The target is a helix-turn-helix domain-containing protein from Actinomycetes.

Target sequence: MGTAEKFRMFEDLDEDLPDLLVKLRGKASHKQVAEVAGVRPIRIRELESGVDHPENLKTLGKVLKAYRVRLGVALPTSGR

Starting nanobody, numbered sequentially along the chain: QVKLEESGGGLVQAGRSLRLSCAASEHISSLSVMGWFRQAPGKERESVAVIFIGDGVTSYADSVKGRFTISRDNAKKTLYLQMNSLKPEDTAVYYCAAKLKSSPAWRSWGQGTQVTVSS

Folding the sequences together gives this model.
């Protein structure tokens, strides 16, 4: 949680999300975060490196919960 | 900044093997992760295989597990991708990429090498 702002808009999700995850982890180790999130450390390393894995969505959810960060979407405003 | 140069691409028949090489301009110990990515025509770039430099742990895309092997030679500053049992679906431009220990993103990319697998 550290220095994270209340909202961050992603310009390029496939680059920006891994970068944000690394920043959110900060100085903590992958092992430390994995213990809190209830995942294997390699799943976090894969996610932070943009590596495809079938469990990536599940891992993302658990890691964001561990960081106390919520993911949201901005819906279109112009009638679609 | 690390310069990366791929080689070893080409035209091969399905079922055959090919080995890609990626020469790095700097010692691999300055990197946190290296990997191979690929992009087929009309598709988004996807990760193929990565190796975490500190402990040598590897991770593979499901579509290549058991067929492809990533490896490195630190003394030669070279990353390899051994591609066995090639399929037409493996046809793509293959890119070598690296993350520096000082950067959270994939900042170093090679020019790409074409791999074409004919049936």
């Amino acid at each position: 949680m550290g220095t994270a702002e209340k909202f961050r808009m992603f310009e390029d999700l496939d680059e920006d999300l891994p970068d944000l995850l690394v920043k959110l982890r900060g100085k903590a180790s992958h092992k430390q975060v994995a213990e809190v999130a209830g995942v294997r450390p390699i799943r976090i390393r894969e996610l932070e490196s943009g590596v495809d894995h079938p469990e990536n969505l599940k891992t993302l959810g658990k890691v964001l919960k561990a960081y106390r960060v919520r993911l949201g979407v901005a819906l279109p405003t112009s009638g679609r | 900044q690390v310069k990366l140069e791929e080689s070893g691409g080409g035209l091969v028949q399905a079922g055959r093997s090919l080995r890609l090489s990626c020469a790095a301009s700097e010692h691999i110990s300055s990197l946190s992760v290296m990997g191979w990515f690929r992009q087929a025509p009309g598709k988004e770039r996807e990760s193929v295989a990565v190796i975490f430099i500190g402990d040598g742990v590897t991770s593979y895309a499901d579509s290549v597990k058991g067929r492809f092997t990533i490896s490195r030679d630190n003394a030669k500053k070279t990353l390899y991708l051994q591609m066995n049992s090639l399929k037409p679906e493996d046809t793509a431009v293959y890119y070598c990429a690296a993350k520096l220990k000082s950067s959270p993103a994939w900042r170093s990319w090679g020019q790409g090498t074409q791999v074409t697998v004919s049936s």

All structures and mutation effects described here are computational predictions, not measurements.

## Variant 1: V57->I

Q: The binder's V57, in CDR2, only grazes target I42 and R45. What does the slightly larger isoleucine do here?

A: It ranks about level with the starting design, which remains the running best. I57 is just as marginal a contact, so the extra carbon seems to find little to do.

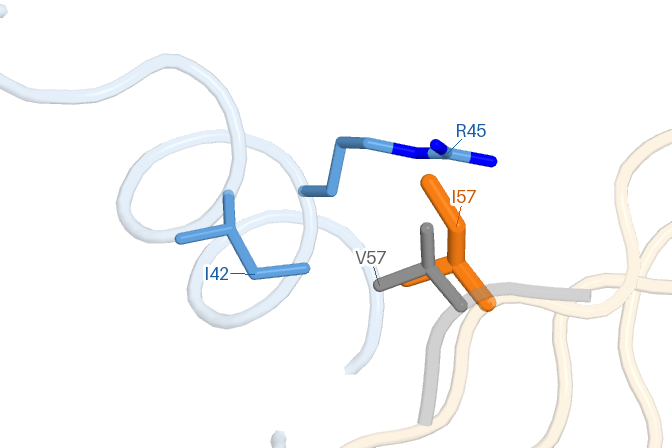
V57->I beside target I42 and R45, with the old side chain gray, the new one orange and target residues blue. Only one of the repeated predictions is pictured each time, with dashes for its possible hydrogen bonds; some don't hold up in repeat predictions, and the text doesn't count them.

## Variant 2: V33->Q

Q: In CDR1, V33 makes faint contact with target S49. How does a longer, polar glutamine fare?

A: The variant ranks worse and is dropped. No reliable complex is predicted, so contacts cannot explain the result. One possibility is that the amide is costly to bury here.

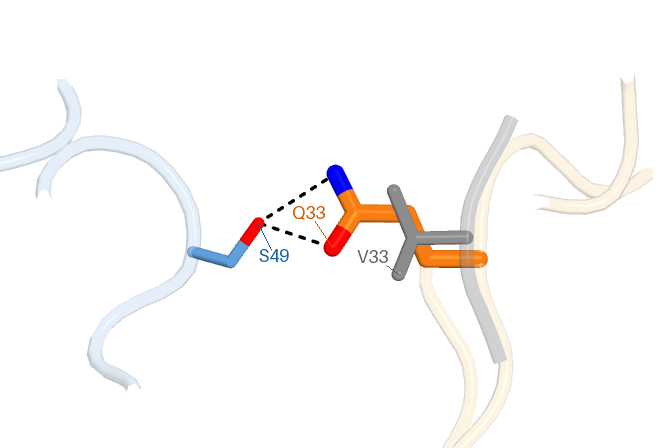
V33->Q near target S49.

## Variant 3: W106->R

Q: W106, in CDR3, lies against target S49 and hydrogen-bonds to its backbone. What happens with arginine?

A: This variant ranks better and becomes the running best. R106 rests against target E15 and forms a salt bridge with target D16. Elsewhere, binder R107 pairs with target D14 and binder S47 adds contacts with target V51 and D52, while binder D62 leaves target P54. A positive charge probably suits this acidic stretch of helix.

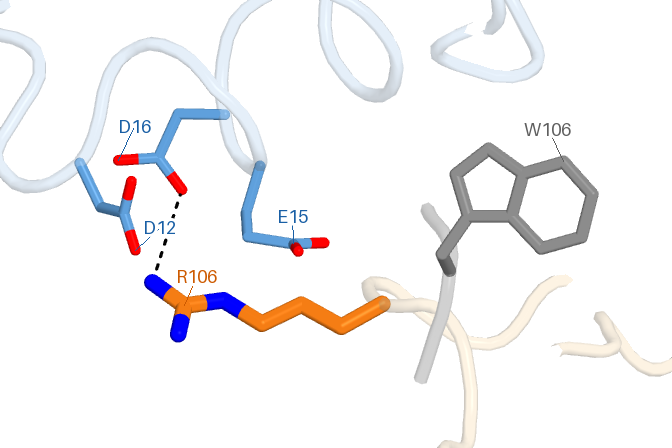
W106->R near target D12, E15 and D16, with the old binder overlaid on the new pose.

## Variant 4: D55->N

Q: D55, in CDR2, forms a salt bridge with target R45. What follows from asparagine, similar in shape but neutral?

A: The mutation is expected to hurt badly, and D55 stays. The binder can no longer be placed with confidence. Since size hardly changes, the missing negative charge is the likely cause.

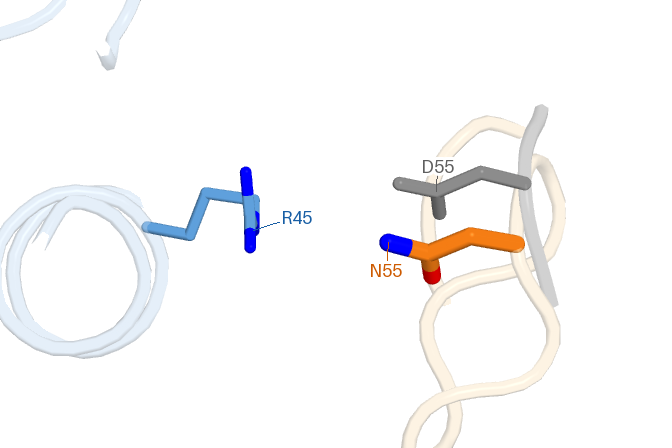
D55->N beside target R45.

## Variant 5: F52->Y

Q: The ring of F52, in CDR2, sits against target I42 and R45. Does adding a hydroxyl matter?

A: The ranking hardly moves, so F52 is retained. Y52 contacts target R45 and S49, hydrogen-bonding to the backbone of the former and to the latter. These gains may simply offset the lost packing with target I42.

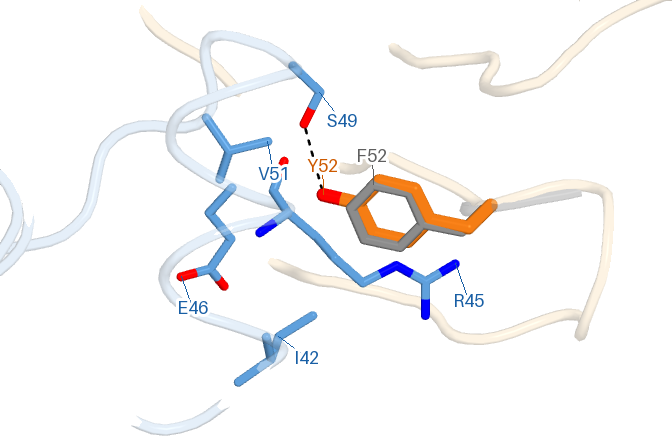
F52->Y among target I42, R45, E46, S49 and V51.

## Variant 6: R107->I

Q: R107, in CDR3, makes salt bridges with target D14 and E15. How does hydrophobic isoleucine compare?

A: It ranks worse than the running best and is set aside. I107 only brushes target E15 and S49, and its inability to pair with the acidic side chains probably accounts for the decline.

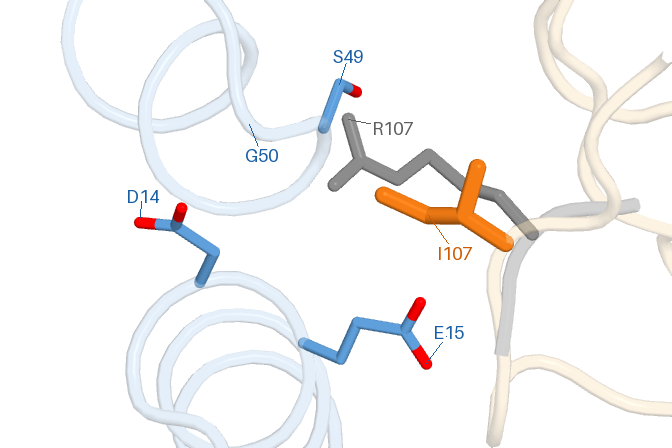
R107->I near target D14, E15, S49 and G50.

## Variant 7: F52->S

Q: What if binder F52, which leans on target I42 and R45, becomes a small, polar serine?

A: The variant ranks far worse and is discarded, with no dependable pose to inspect. Serine presumably leaves bare the surface that the ring covers.

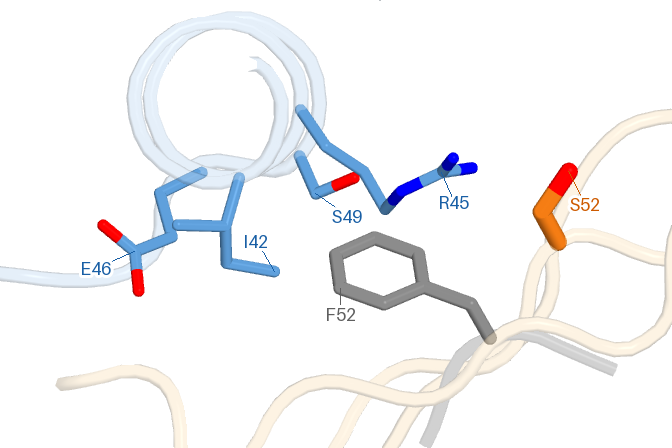
F52->S with target I42, R45, E46 and S49.

## Variant 8: F52->E

Q: And if the same phenylalanine, next to target I42 and R45, becomes negatively charged glutamate?

A: This is expected to hurt greatly, so F52 remains. The prediction settles on no clear arrangement. Glutamate could in principle pair with target R45, but a charge likely sits poorly beside the target's hydrophobic I42 and acidic E46.

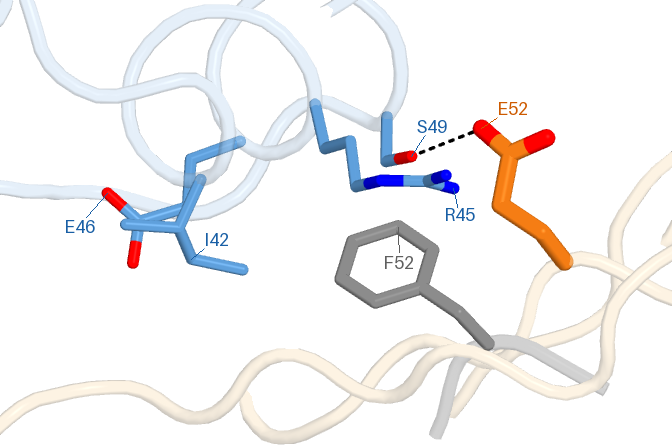
F52->E with target I42, R45, E46 and S49.

## Variant 9: F52->V

Q: Valine is hydrophobic, like binder F52, but short and branched. How does it do in that spot against target I42 and R45?

A: It ranks far worse, yields no trustworthy complex and is not kept. Hydrophobicity alone seems insufficient. Of the replacements tried, only tyrosine matches phenylalanine, which suggests a need for a broad aromatic ring.

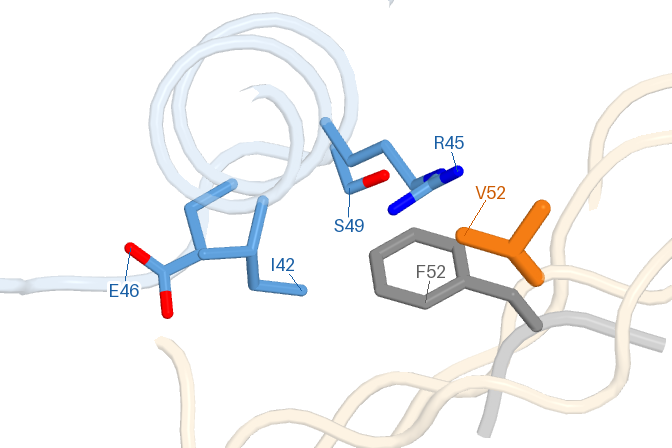
F52->V with target I42, R45, E46 and S49.

## Variant 10: R106->Y

Q: Binder R106 contacts target E15 and pairs with target D16. What is the effect of tyrosine?

A: The two designs rank about the same, and R106 is carried forward. Y106 only skims target D19, and binder R107 loses its bridge to target D14. However, binder P104 and A105 now meet target V22, and A105 also reaches target K23. The new packing may compensate for the lost charge pairs.

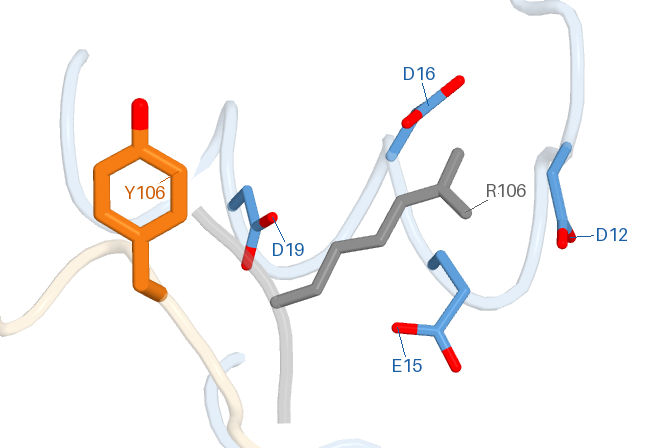
R106->Y near target D12, E15, D16 and D19.

## Variant 11: R107->G

Q: What happens when binder R107, the partner of target D14 and E15, becomes glycine?

A: The variant ranks far worse and is rejected, its placement on the target uncertain. Like isoleucine, glycine lacks the charge, but it also removes the side chain and may loosen CDR3, which could explain the steeper fall.

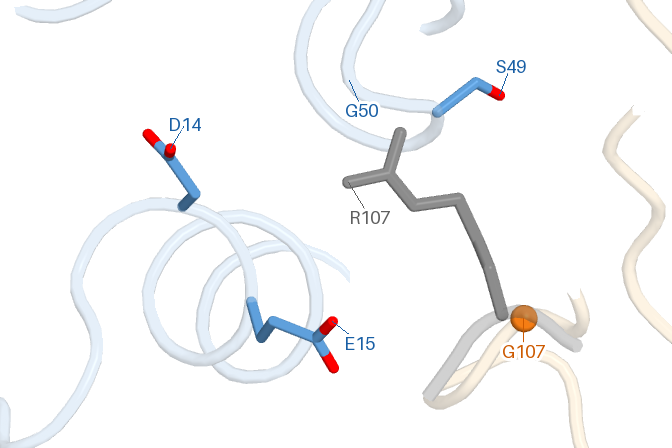
R107->G near target D14, E15, S49 and G50.

## Variant 12: K99->R

Q: In the running best, K99 of CDR3 just reaches target E48. Does exchanging one positive residue for another make a difference?

A: The mutation is expected to help and joins the running best. R99 forms a salt bridge with target D19, lies against target V22 and hydrogen-bonds to the backbone of target E48. Arginine's reach and broad guanidinium group probably let it span both helices. That apparently outweighs the loss of packing between binder S59 and target E46, and of the bridge from binder R107 to target D14.

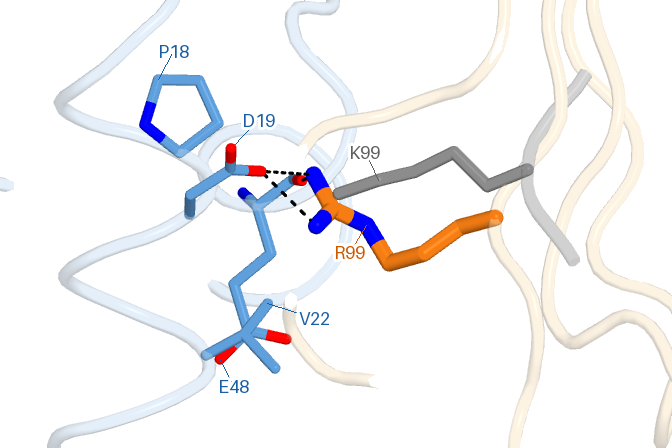
K99->R among target P18, D19, V22 and E48.

## Variant 13: R107->G

Q: With R99 in place, binder R107 keeps a salt bridge to target E15 alone. How does glycine fare in this setting?

A: Again it ranks far worse, with no convincing pose, and R107 stays. The arginine at position 99 seems unable to stand in for it.

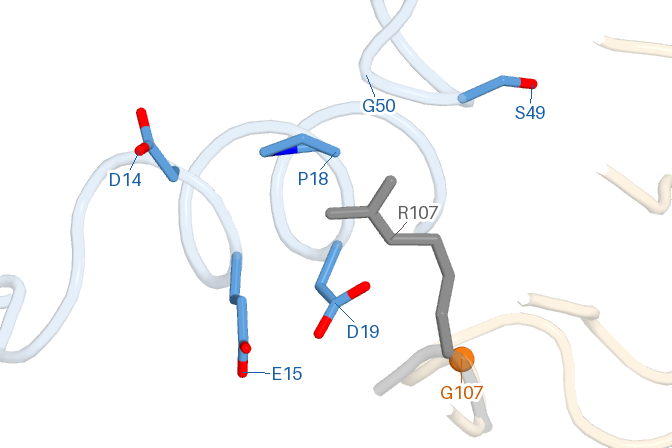
R107->G near target D14, E15, P18, D19, S49 and G50.

## Variant 14: R106->F

Q: Binder R106 now has only a glancing contact with target D19. What does phenylalanine do?

A: It is expected to hurt severely and is not adopted. No reliable pose emerges, and so faint an original contact does not explain the drop. Tyrosine is tolerated in the earlier K99 design, so this position may prefer a polar or charged tip, or R99 may have altered what fits.

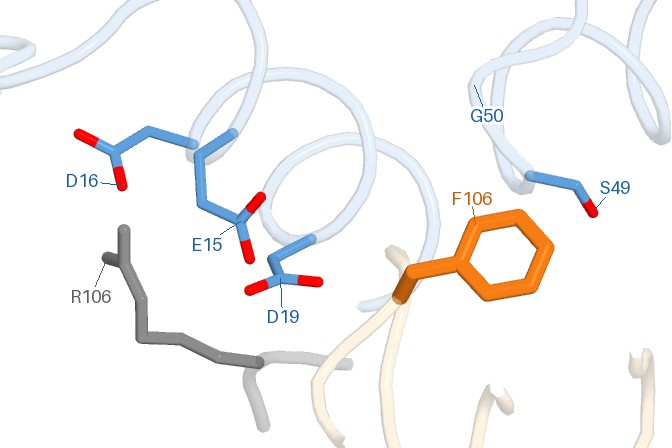
R106->F overlaid on the earlier design's pose, near target E15, D16, D19, S49 and G50.

## Variant 15: V33->F

Q: Binder V33 still sits at the edge of contact with target S49. What comes of an aromatic ring here?

A: The variant ranks better and takes over as the running best. F33 settles against target S49. Elsewhere, the binder's own R45 pairs with target D14, binder R106 pairs with target D19, and binder S59 meets target V51. The ring may fill a gap and so seat the whole binder more snugly.

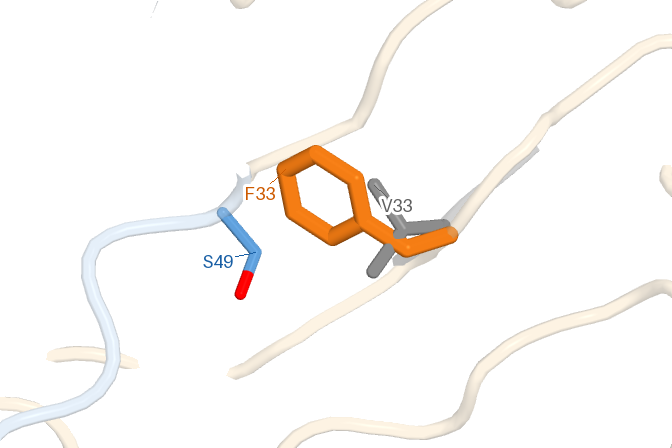
V33->F beside target S49.

## Variant 16: R99->L

Q: Binder R99 engages target D19, V22 and the backbone of E48. How does leucine compare?

A: Leucine ranks worse, so R99 is kept. L99 preserves the contact with target V22 but offers neither the salt bridge nor the hydrogen bond. Binder R106 also loses its bridges to target D16 and D19. New contacts, from binder R107 to target D19 and binder F52 to target S49, seem too little to repay these losses.

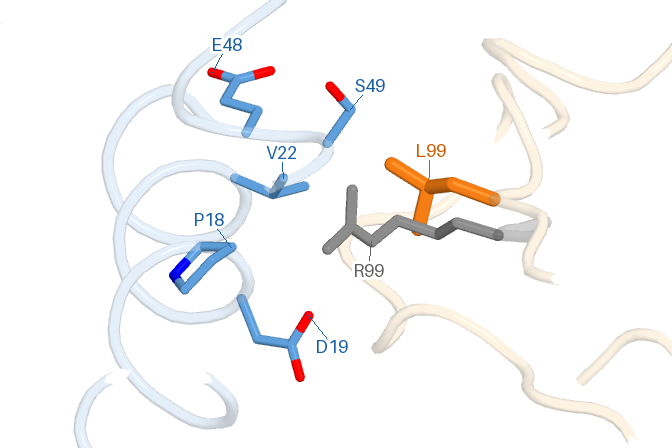
R99->L among target P18, D19, V22, E48 and S49.

## Variant 17: D55->E

Q: Binder D55 pairs with target R45. What if its side chain grows by one carbon?

A: The ranking is essentially unchanged, and D55 stays. E55 holds the same salt bridge. The backbones of binder S32 and I53 gain hydrogen bonds to target R45 and binder V57 meets target I42, while binder S59 leaves target V51. Taken with the asparagine result, this suggests that charge matters more than length.

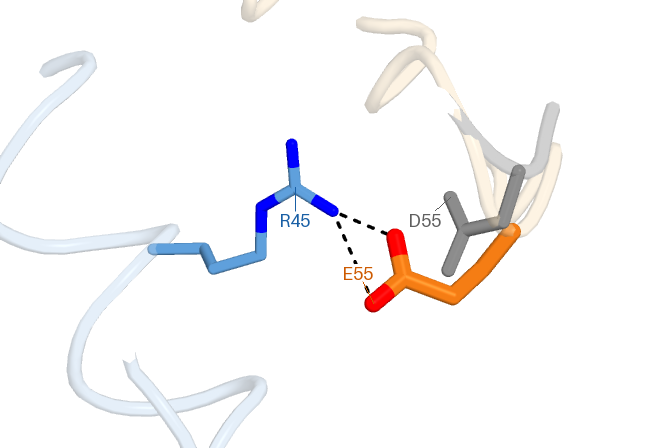
D55->E beside target R45.

## Variant 18: F33->L

Q: Binder F33 rests against target S49. What happens with leucine, hydrophobic but not aromatic?

A: The variant ranks far worse, and F33 is retained. L33 still contacts target S49, but salt bridges from binder R45 to target D14 and binder R106 to target D19 disappear, although binder R107 picks up D19. Binder F52 trades target I42 for S49, and binder E46 approaches the like-charged target D52. The flat ring may therefore matter mainly for how it orients the binder.

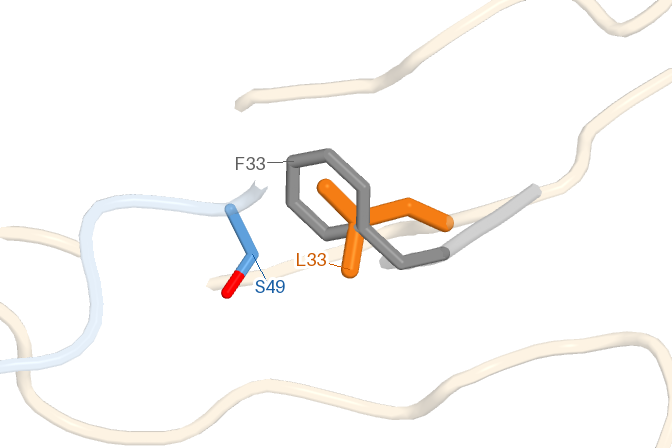
F33->L beside target S49.

## What the target wants

The overall best design carries W106->R, K99->R and V33->F. It ranks far better than the start, and its interface is predicted with confidence.

Final sequence: QVKLEESGGGLVQAGRSLRLSCAASEHISSLSFMGWFRQAPGKERESVAVIFIGDGVTSYADSVKGRFTISRDNAKKTLYLQMNSLKPEDTAVYYCAARLKSSPARRSWGQGTQVTVSS

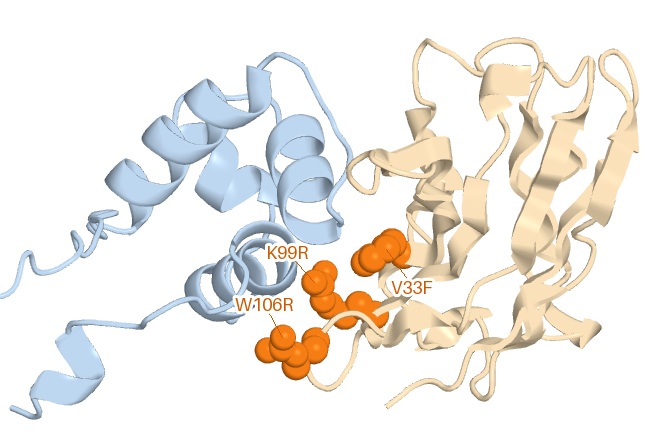
The final complex, with the target pale blue, the binder pale orange and the side chains that differ from the start as orange spheres.

The predictions favor positive charge facing the target's acidic D14, E15, D16 and D19, supplied by arginines at binder positions 99, 106 and 107 and by framework R45. Opposite the target's R45, they favor either acidic residue at binder position 55.

They also favor aromatic rings along the target helix running from I42 to S49: phenylalanine or tyrosine at binder position 52, and phenylalanine at 33. Binder F37, S47, V50 and S59 cover the target loop from G50 to D52, though no variant tests them.

The changes predicted to hurt are neutralizing position 55, removing the ring at 52 or 33, and trading arginine for an uncharged residue at 99 or 107. Position 106 is less clear-cut: tyrosine matches arginine in one setting, but tryptophan and phenylalanine each rank below arginine.